# Design review: a minibinder for a Corynebacterium cardiolipin synthase N-terminal domain protein

This site asks a binder to cover aliphatic and aromatic side chains spread over several helices while accommodating the lysines and glutamates among them. The target is a cardiolipin synthase N-terminal domain-containing protein from Corynebacterium, possibly just one domain of it.

Target sequence: MSAKKIDVKDSLSAKLAEWKSFSPAGKATVIAAVVAELAAKGGVWADLAKRPADKVRGPKWLWAVLSLVNGFGPGAYFMLGRKK

The starting minibinder has 68 residues in three helices: SSPYEFFQEITSDLIRLIVNSEDPEEEIEEVIEEVEEKAEEGDEDAEEFALILKLYKGAIKIIVKLKQ

All structures and binding effects here are computed, not measured, and may be mistaken. Each step makes one or more swaps in the parent, the best design up to that point.

## 1. I15F

Within the binder, the I15F swap does not alter predicted affinity for the target. Ile15, on helix 1, lies against the target's Leu68 and Val69. Phenylalanine keeps Val69 and trades Leu68 for Val65, apparently an even exchange of nonpolar surface. The parent stays.

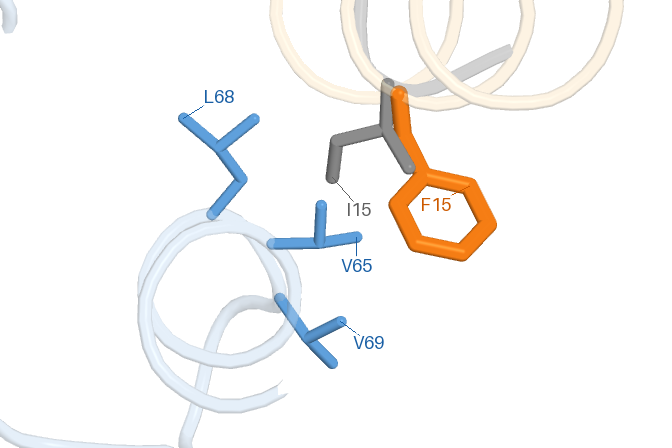
I15F, with the old side chain gray, the new one orange and target residues Val65, Leu68 and Val69 blue. Only one of the repeated predictions is pictured each time, with dashes for its possible hydrogen bonds; the discussion ignores those that don't recur across predictions.

## 2. V35Q/I63Y

With V35Q/I63Y, binding holds steady, per model. Position 35 on helix 2 only grazes the target with either residue. On helix 3, Tyr63 keeps the target's Trp45 and Ala64 and meets Val65 in place of Leu68. A ring seems to fit there without clear benefit, and neither swap is kept.

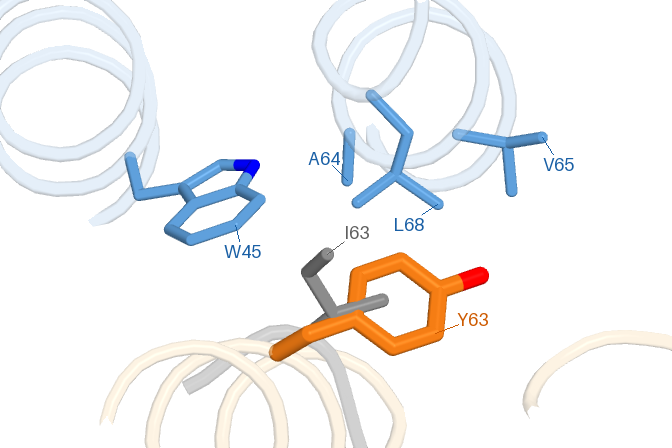
I63Y with target residues Trp45, Ala64, Val65 and Leu68.

## 3. L66E

In simulations of the complex, the L66E variant is predicted to bind about as favorably as the parent. Leu66, near the end of helix 3, rests on the target's Leu48. Glutamate instead lies along Lys60, Trp61 and Ala64, forming a salt bridge with the lysine. The charge pair may only repay the lost hydrophobic contact, and leucine stays.

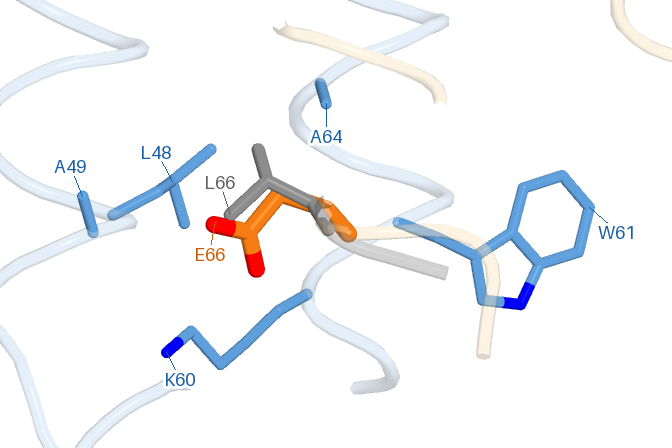
L66E with target residues Leu48, Lys60, Trp61 and Ala64.

## 4. E27L/K67Y

The E27L/K67Y change leaves expected affinity about where it was. On helix 2, position 27 shifts from the target's Lys9 to Lys5. At the tip of helix 3, tyrosine lies against target Trp61, as lysine does. Helix 1 also gains contact with target Asn70, to no net advantage, so the parent stands.

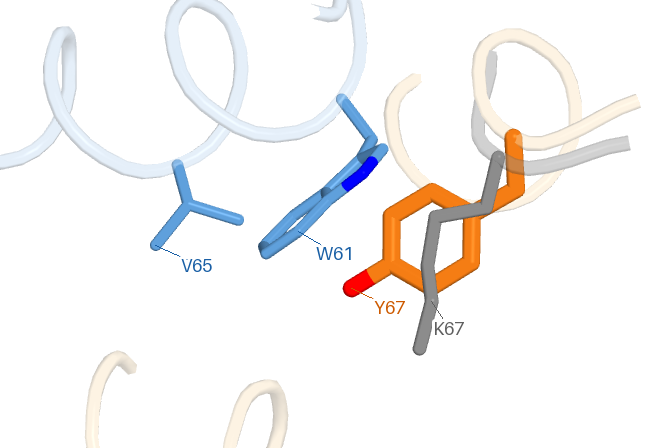
K67Y with target residues Trp61 and Val65.

## 5. E27G

With E27G, modelled binding holds level. Glycine nearly gives up the contact between binder Glu27 and target Lys9, which suggests that this contact contributes little. The swap is not retained.

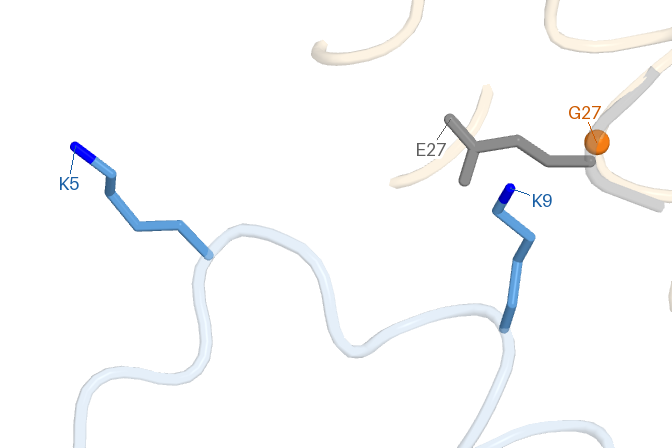
E27G with target residues Lys5 and Lys9.

## 6. E34W/E48K

The E34W/E48K variant is expected to bind about as favorably as the parent. On helix 2, Trp34 replaces a hydrogen bond to target Ser13 with packing against Ser13 and Leu16. On helix 3, Lys48 still touches target Trp19 but loses glutamate's hydrogen bond to it and the salt bridge to Lys27. Added packing may offset the polar losses, or those bonds may be worth little. Neither swap carries forward.

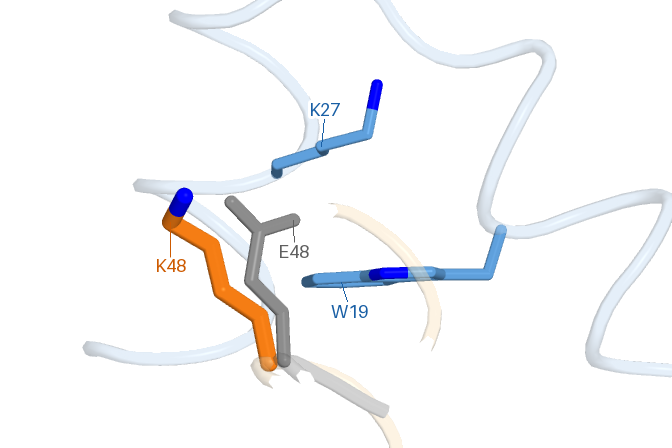
E48K with target residues Trp19 and Lys27.

## 7. D45S/Y56L

Within helix 3, D45S/Y56L does not alter the binder's computed affinity. Ser45 preserves the backbone hydrogen bond to target Trp19 and the contact with Lys20, while the salt bridge to Lys27 becomes a hydrogen bond. Leu56 loses tyrosine's contact with target Val34. Neither the charge nor the ring appears essential, and the parent remains.

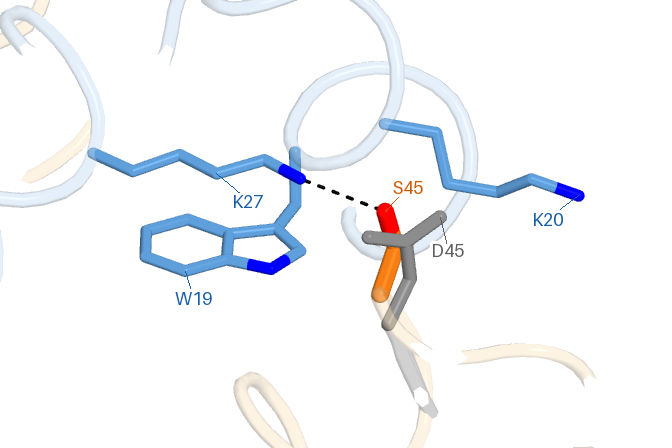
D45S with target residues Trp19, Lys20 and Lys27.

## 8. F7H/D45Q

With F7H/D45Q, binding is essentially unchanged, per model. His7 on helix 1 covers the target's Ala33, Val34 and Glu37 as phenylalanine does, adding a hydrogen bond to Glu37. Gln45, like serine, keeps the backbone bond and hydrogen-bonds to target Lys27, again suggesting that a neutral polar residue suffices. Both swaps are set aside.

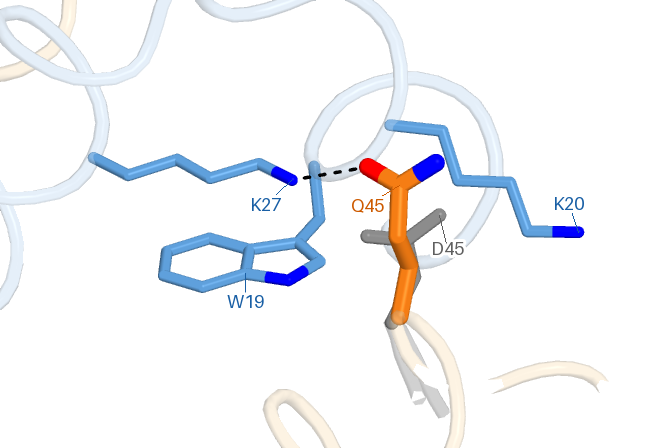
D45Q with target residues Trp19, Lys20 and Lys27.

## 9. P3L

In simulations, the P3L variant is predicted to bind about as well as the parent. At the start of helix 1, both residues touch the target's Phe22 and Gly26, with leucine reaching Val30 instead of Thr29. Binder Ser1 loses its hydrogen bond to target Glu18, while binder Tyr56 gains target Leu38. These shifts may cancel, and proline stays.

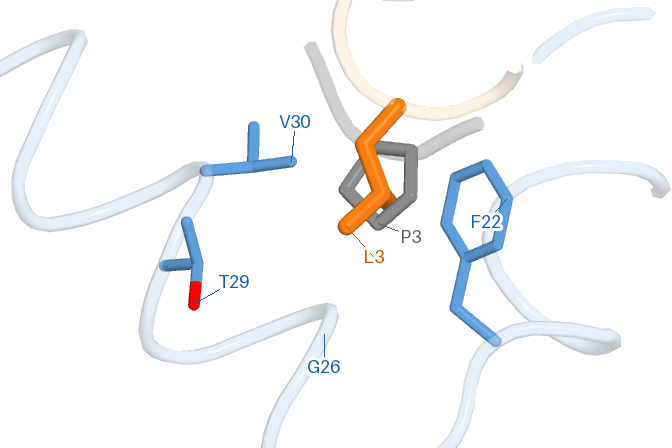
P3L with target residues Phe22, Gly26, Thr29 and Val30.

## 10. F49Y/K67M

The F49Y/K67M change increases the binder's predicted affinity. On helix 3, Tyr49 retains phenylalanine's packing against the target's Lys15, Leu16 and Trp19 and adds a hydrogen bond to the backbone of Leu12. Met67 keeps lysine's contact with target Trp61 without the charge. A hydroxyl anchoring an already seated ring is a plausible cause, but neither swap is tested alone. Both enter the new parent.

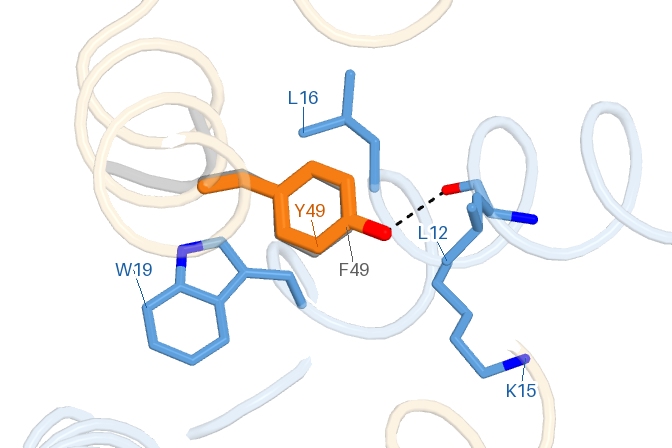
F49Y with target residues Leu12, Lys15, Leu16 and Trp19.

## 11. I63V

With I63V, binding rises, per model. Valine touches the same target residues as isoleucine, namely Trp45, Ala64 and Leu68, so the contacts do not explain the gain. One carbon fewer may let helix 3 settle more easily, although the tolerance for tyrosine in step 2 argues against a simple size limit. Val63 carries forward.

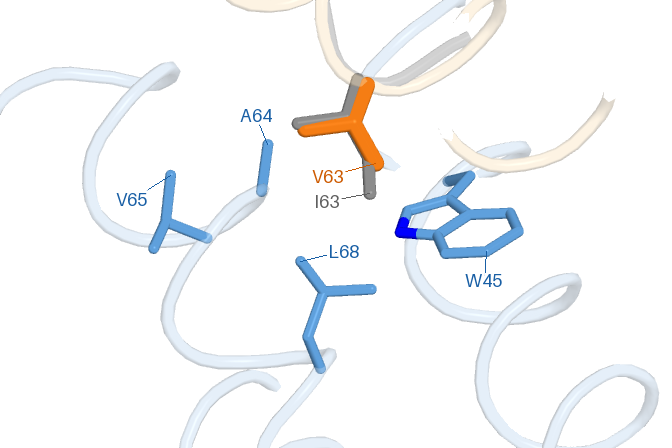
I63V with target residues Trp45, Ala64, Val65 and Leu68.

## 12. L17F

In simulations, the L17F variant is predicted to bind less favorably than the parent. Leu17 on helix 1 touches target Val8, and phenylalanine extends to Lys9 and Leu12 as well. The ring may crowd a stretch that other binder residues already cover, so wider contact need not mean better fit. Leucine stays.

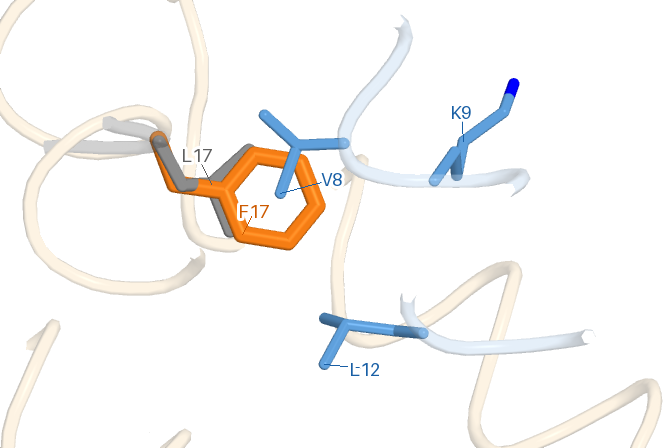
L17F with target residues Val8, Lys9 and Leu12.

## 13. N20Y/L66F

The N20Y/L66F change increases computed affinity. Position 20 on helix 1 has no lasting contact with the target before or after. In this parent, Leu66 touches the target's Trp45, Leu48, Ala49 and Ala64; phenylalanine keeps these and adds Lys60 and Trp61. The ring thus reaches the surface that glutamate meets in step 3 without giving up Leu48. That makes Phe66 the likelier contributor, though it is not isolated. Both swaps join the parent.

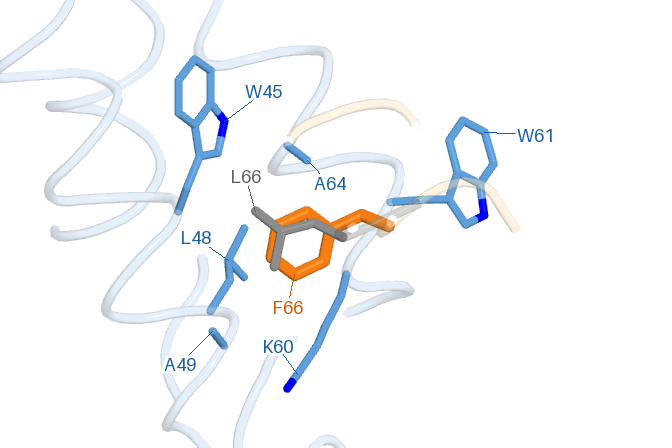
L66F with target residues Trp45, Leu48, Ala49, Lys60, Trp61 and Ala64.

## 14. V31H

With V31H, modelled binding drops. Val31 on helix 2 sits against the target's Lys9 and Leu12. Histidine leaves Lys9 for Ser13 and hydrogen-bonds to the Leu12 backbone. Meanwhile, binder Glu34 loses its bond to target Ser13, and binder Ile10 loses target Leu12. The larger polar ring seems to disturb more than its new bond repays, and valine stays.

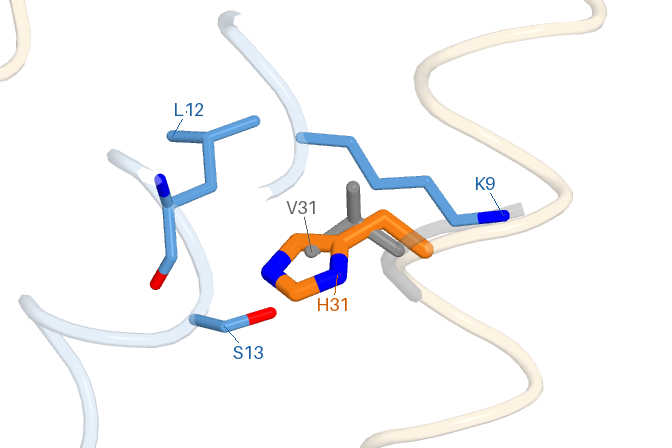
V31H with target residues Lys9, Leu12 and Ser13.

## 15. E9N

In the simulated complex, the E9N variant is expected to bind about as favorably as the parent. Asparagine removes a negative charge on helix 1 near target Glu18 and only brushes Lys15. The repulsion it relieves is probably weak, so the parent stands.

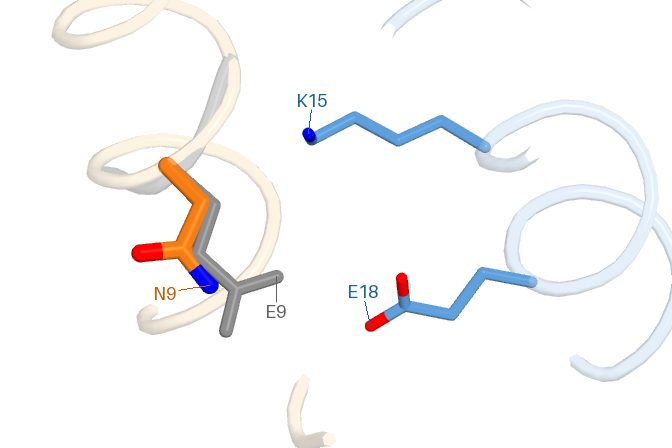
E9N with target residues Lys15 and Glu18.

## 16. Q8N/I15L

Within helix 1, Q8N/I15L decreases the binder's predicted affinity. Asn8 keeps glutamine's hydrogen bond to target Asn70. Leu15 holds target Leu68 but loses Val69, and binder Phe66 slips off target Lys60. Leucine's different branching may suit this patch less well, though the pair does not separate the causes. Neither swap is kept.

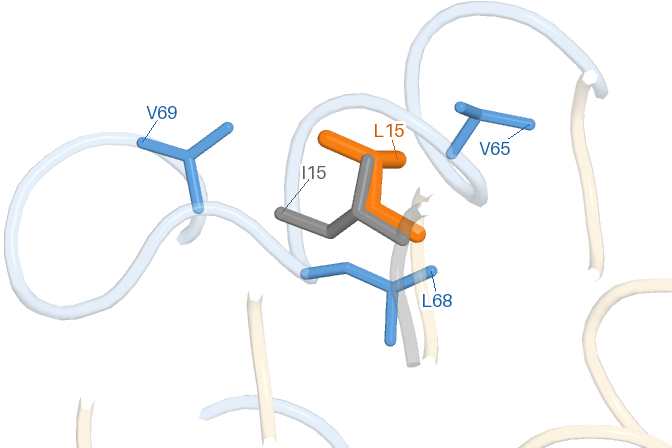
I15L with target residues Val65, Leu68 and Val69.

## 17. F6M/Q8N

With F6M/Q8N, binding falls, per model. Phe6 on helix 1 nestles among the target's Lys15, Glu18, Trp19, Phe22 and Val30. Methionine loses Val30, and its flexible chain plausibly fills this partly aromatic pocket less well than a ring. Asn8 again bonds to target Asn70. The parent is unchanged.

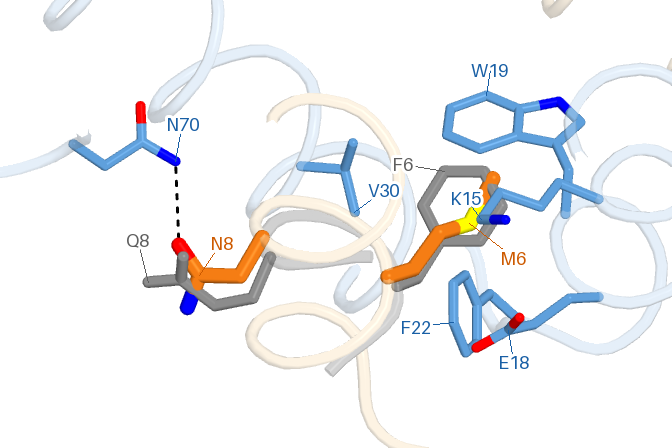
F6M/Q8N with target residues Lys15, Glu18, Trp19, Phe22, Val30 and Asn70.

## 18. F7V/Q8N

In simulations, the F7V/Q8N variant is predicted to bind about as favorably as the parent. Binder Phe7 lies against the target's Ala33, Val34, Glu37 and Asn70, a surface that valine merely skims, while Asn8 keeps the bond to target Asn70. Since Q8N is tolerated here, I15L and F6M are the likelier causes of the preceding losses. All three variants lose the contact between binder Ile10 and target Leu12, so that alone is unlikely to explain them. The parent stays.

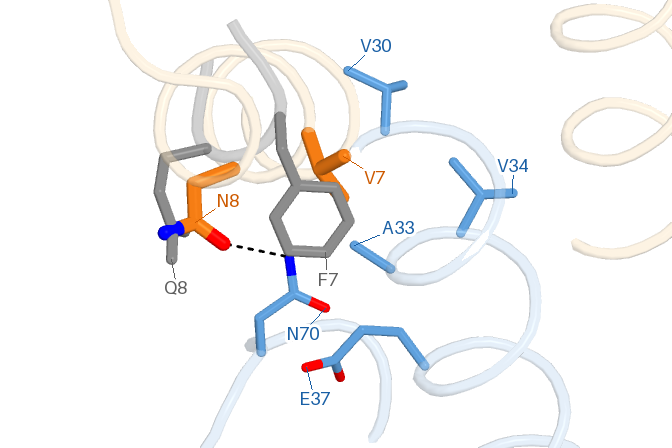
F7V/Q8N with target residues Val30, Ala33, Val34, Glu37 and Asn70.

## The resulting design

The best design is the variant made in step 13, carrying N20Y/F49Y/I63V/L66F/K67M. It is predicted to bind far better than the start, and its interface is modelled with confidence.

Final sequence: SSPYEFFQEITSDLIRLIVYSEDPEEEIEEVIEEVEEKAEEGDEDAEEYALILKLYKGAIKIVVKFMQ

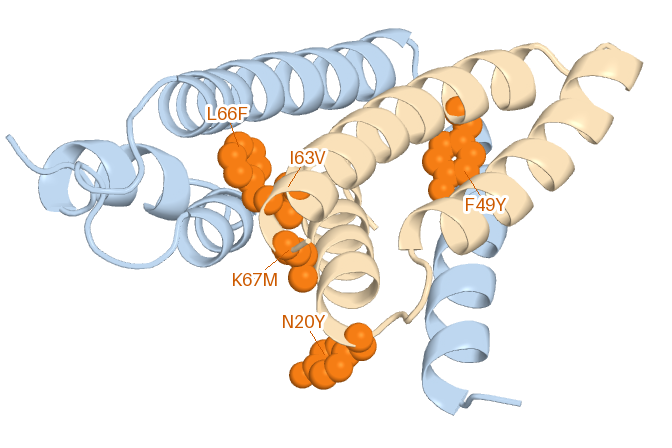
The whole final complex, with the target pale blue, the binder pale orange and side chains that differ from the start as orange spheres.

## What the target wants from a binder

The predictions favor aromatic binder residues at two patches. Around the target's Lys15 and Trp19, they favor phenylalanine at binder position 6 and tyrosine at 49, which also bonds to the target backbone. Around the target's Trp45 and Ala64, they favor a compact valine at 63 beside a broad phenylalanine at 66. Only the valine's benefit is isolated, since Tyr49 arrives with Met67 and Phe66 with Tyr20.

The binder's Ile15, Leu17 and Val31 are worth keeping. Avoid phenylalanine at 17 and histidine at 31, which weaken predicted binding despite making new contacts, and probably also leucine at 15 and methionine at 6. Binder positions 3, 7 and 56 look tolerant. Removing or reversing charges at 9, 27, 34, 45 and 48 makes little computed difference in the variants tried, so the predictions favor attention to side-chain shape over further tuning of charge.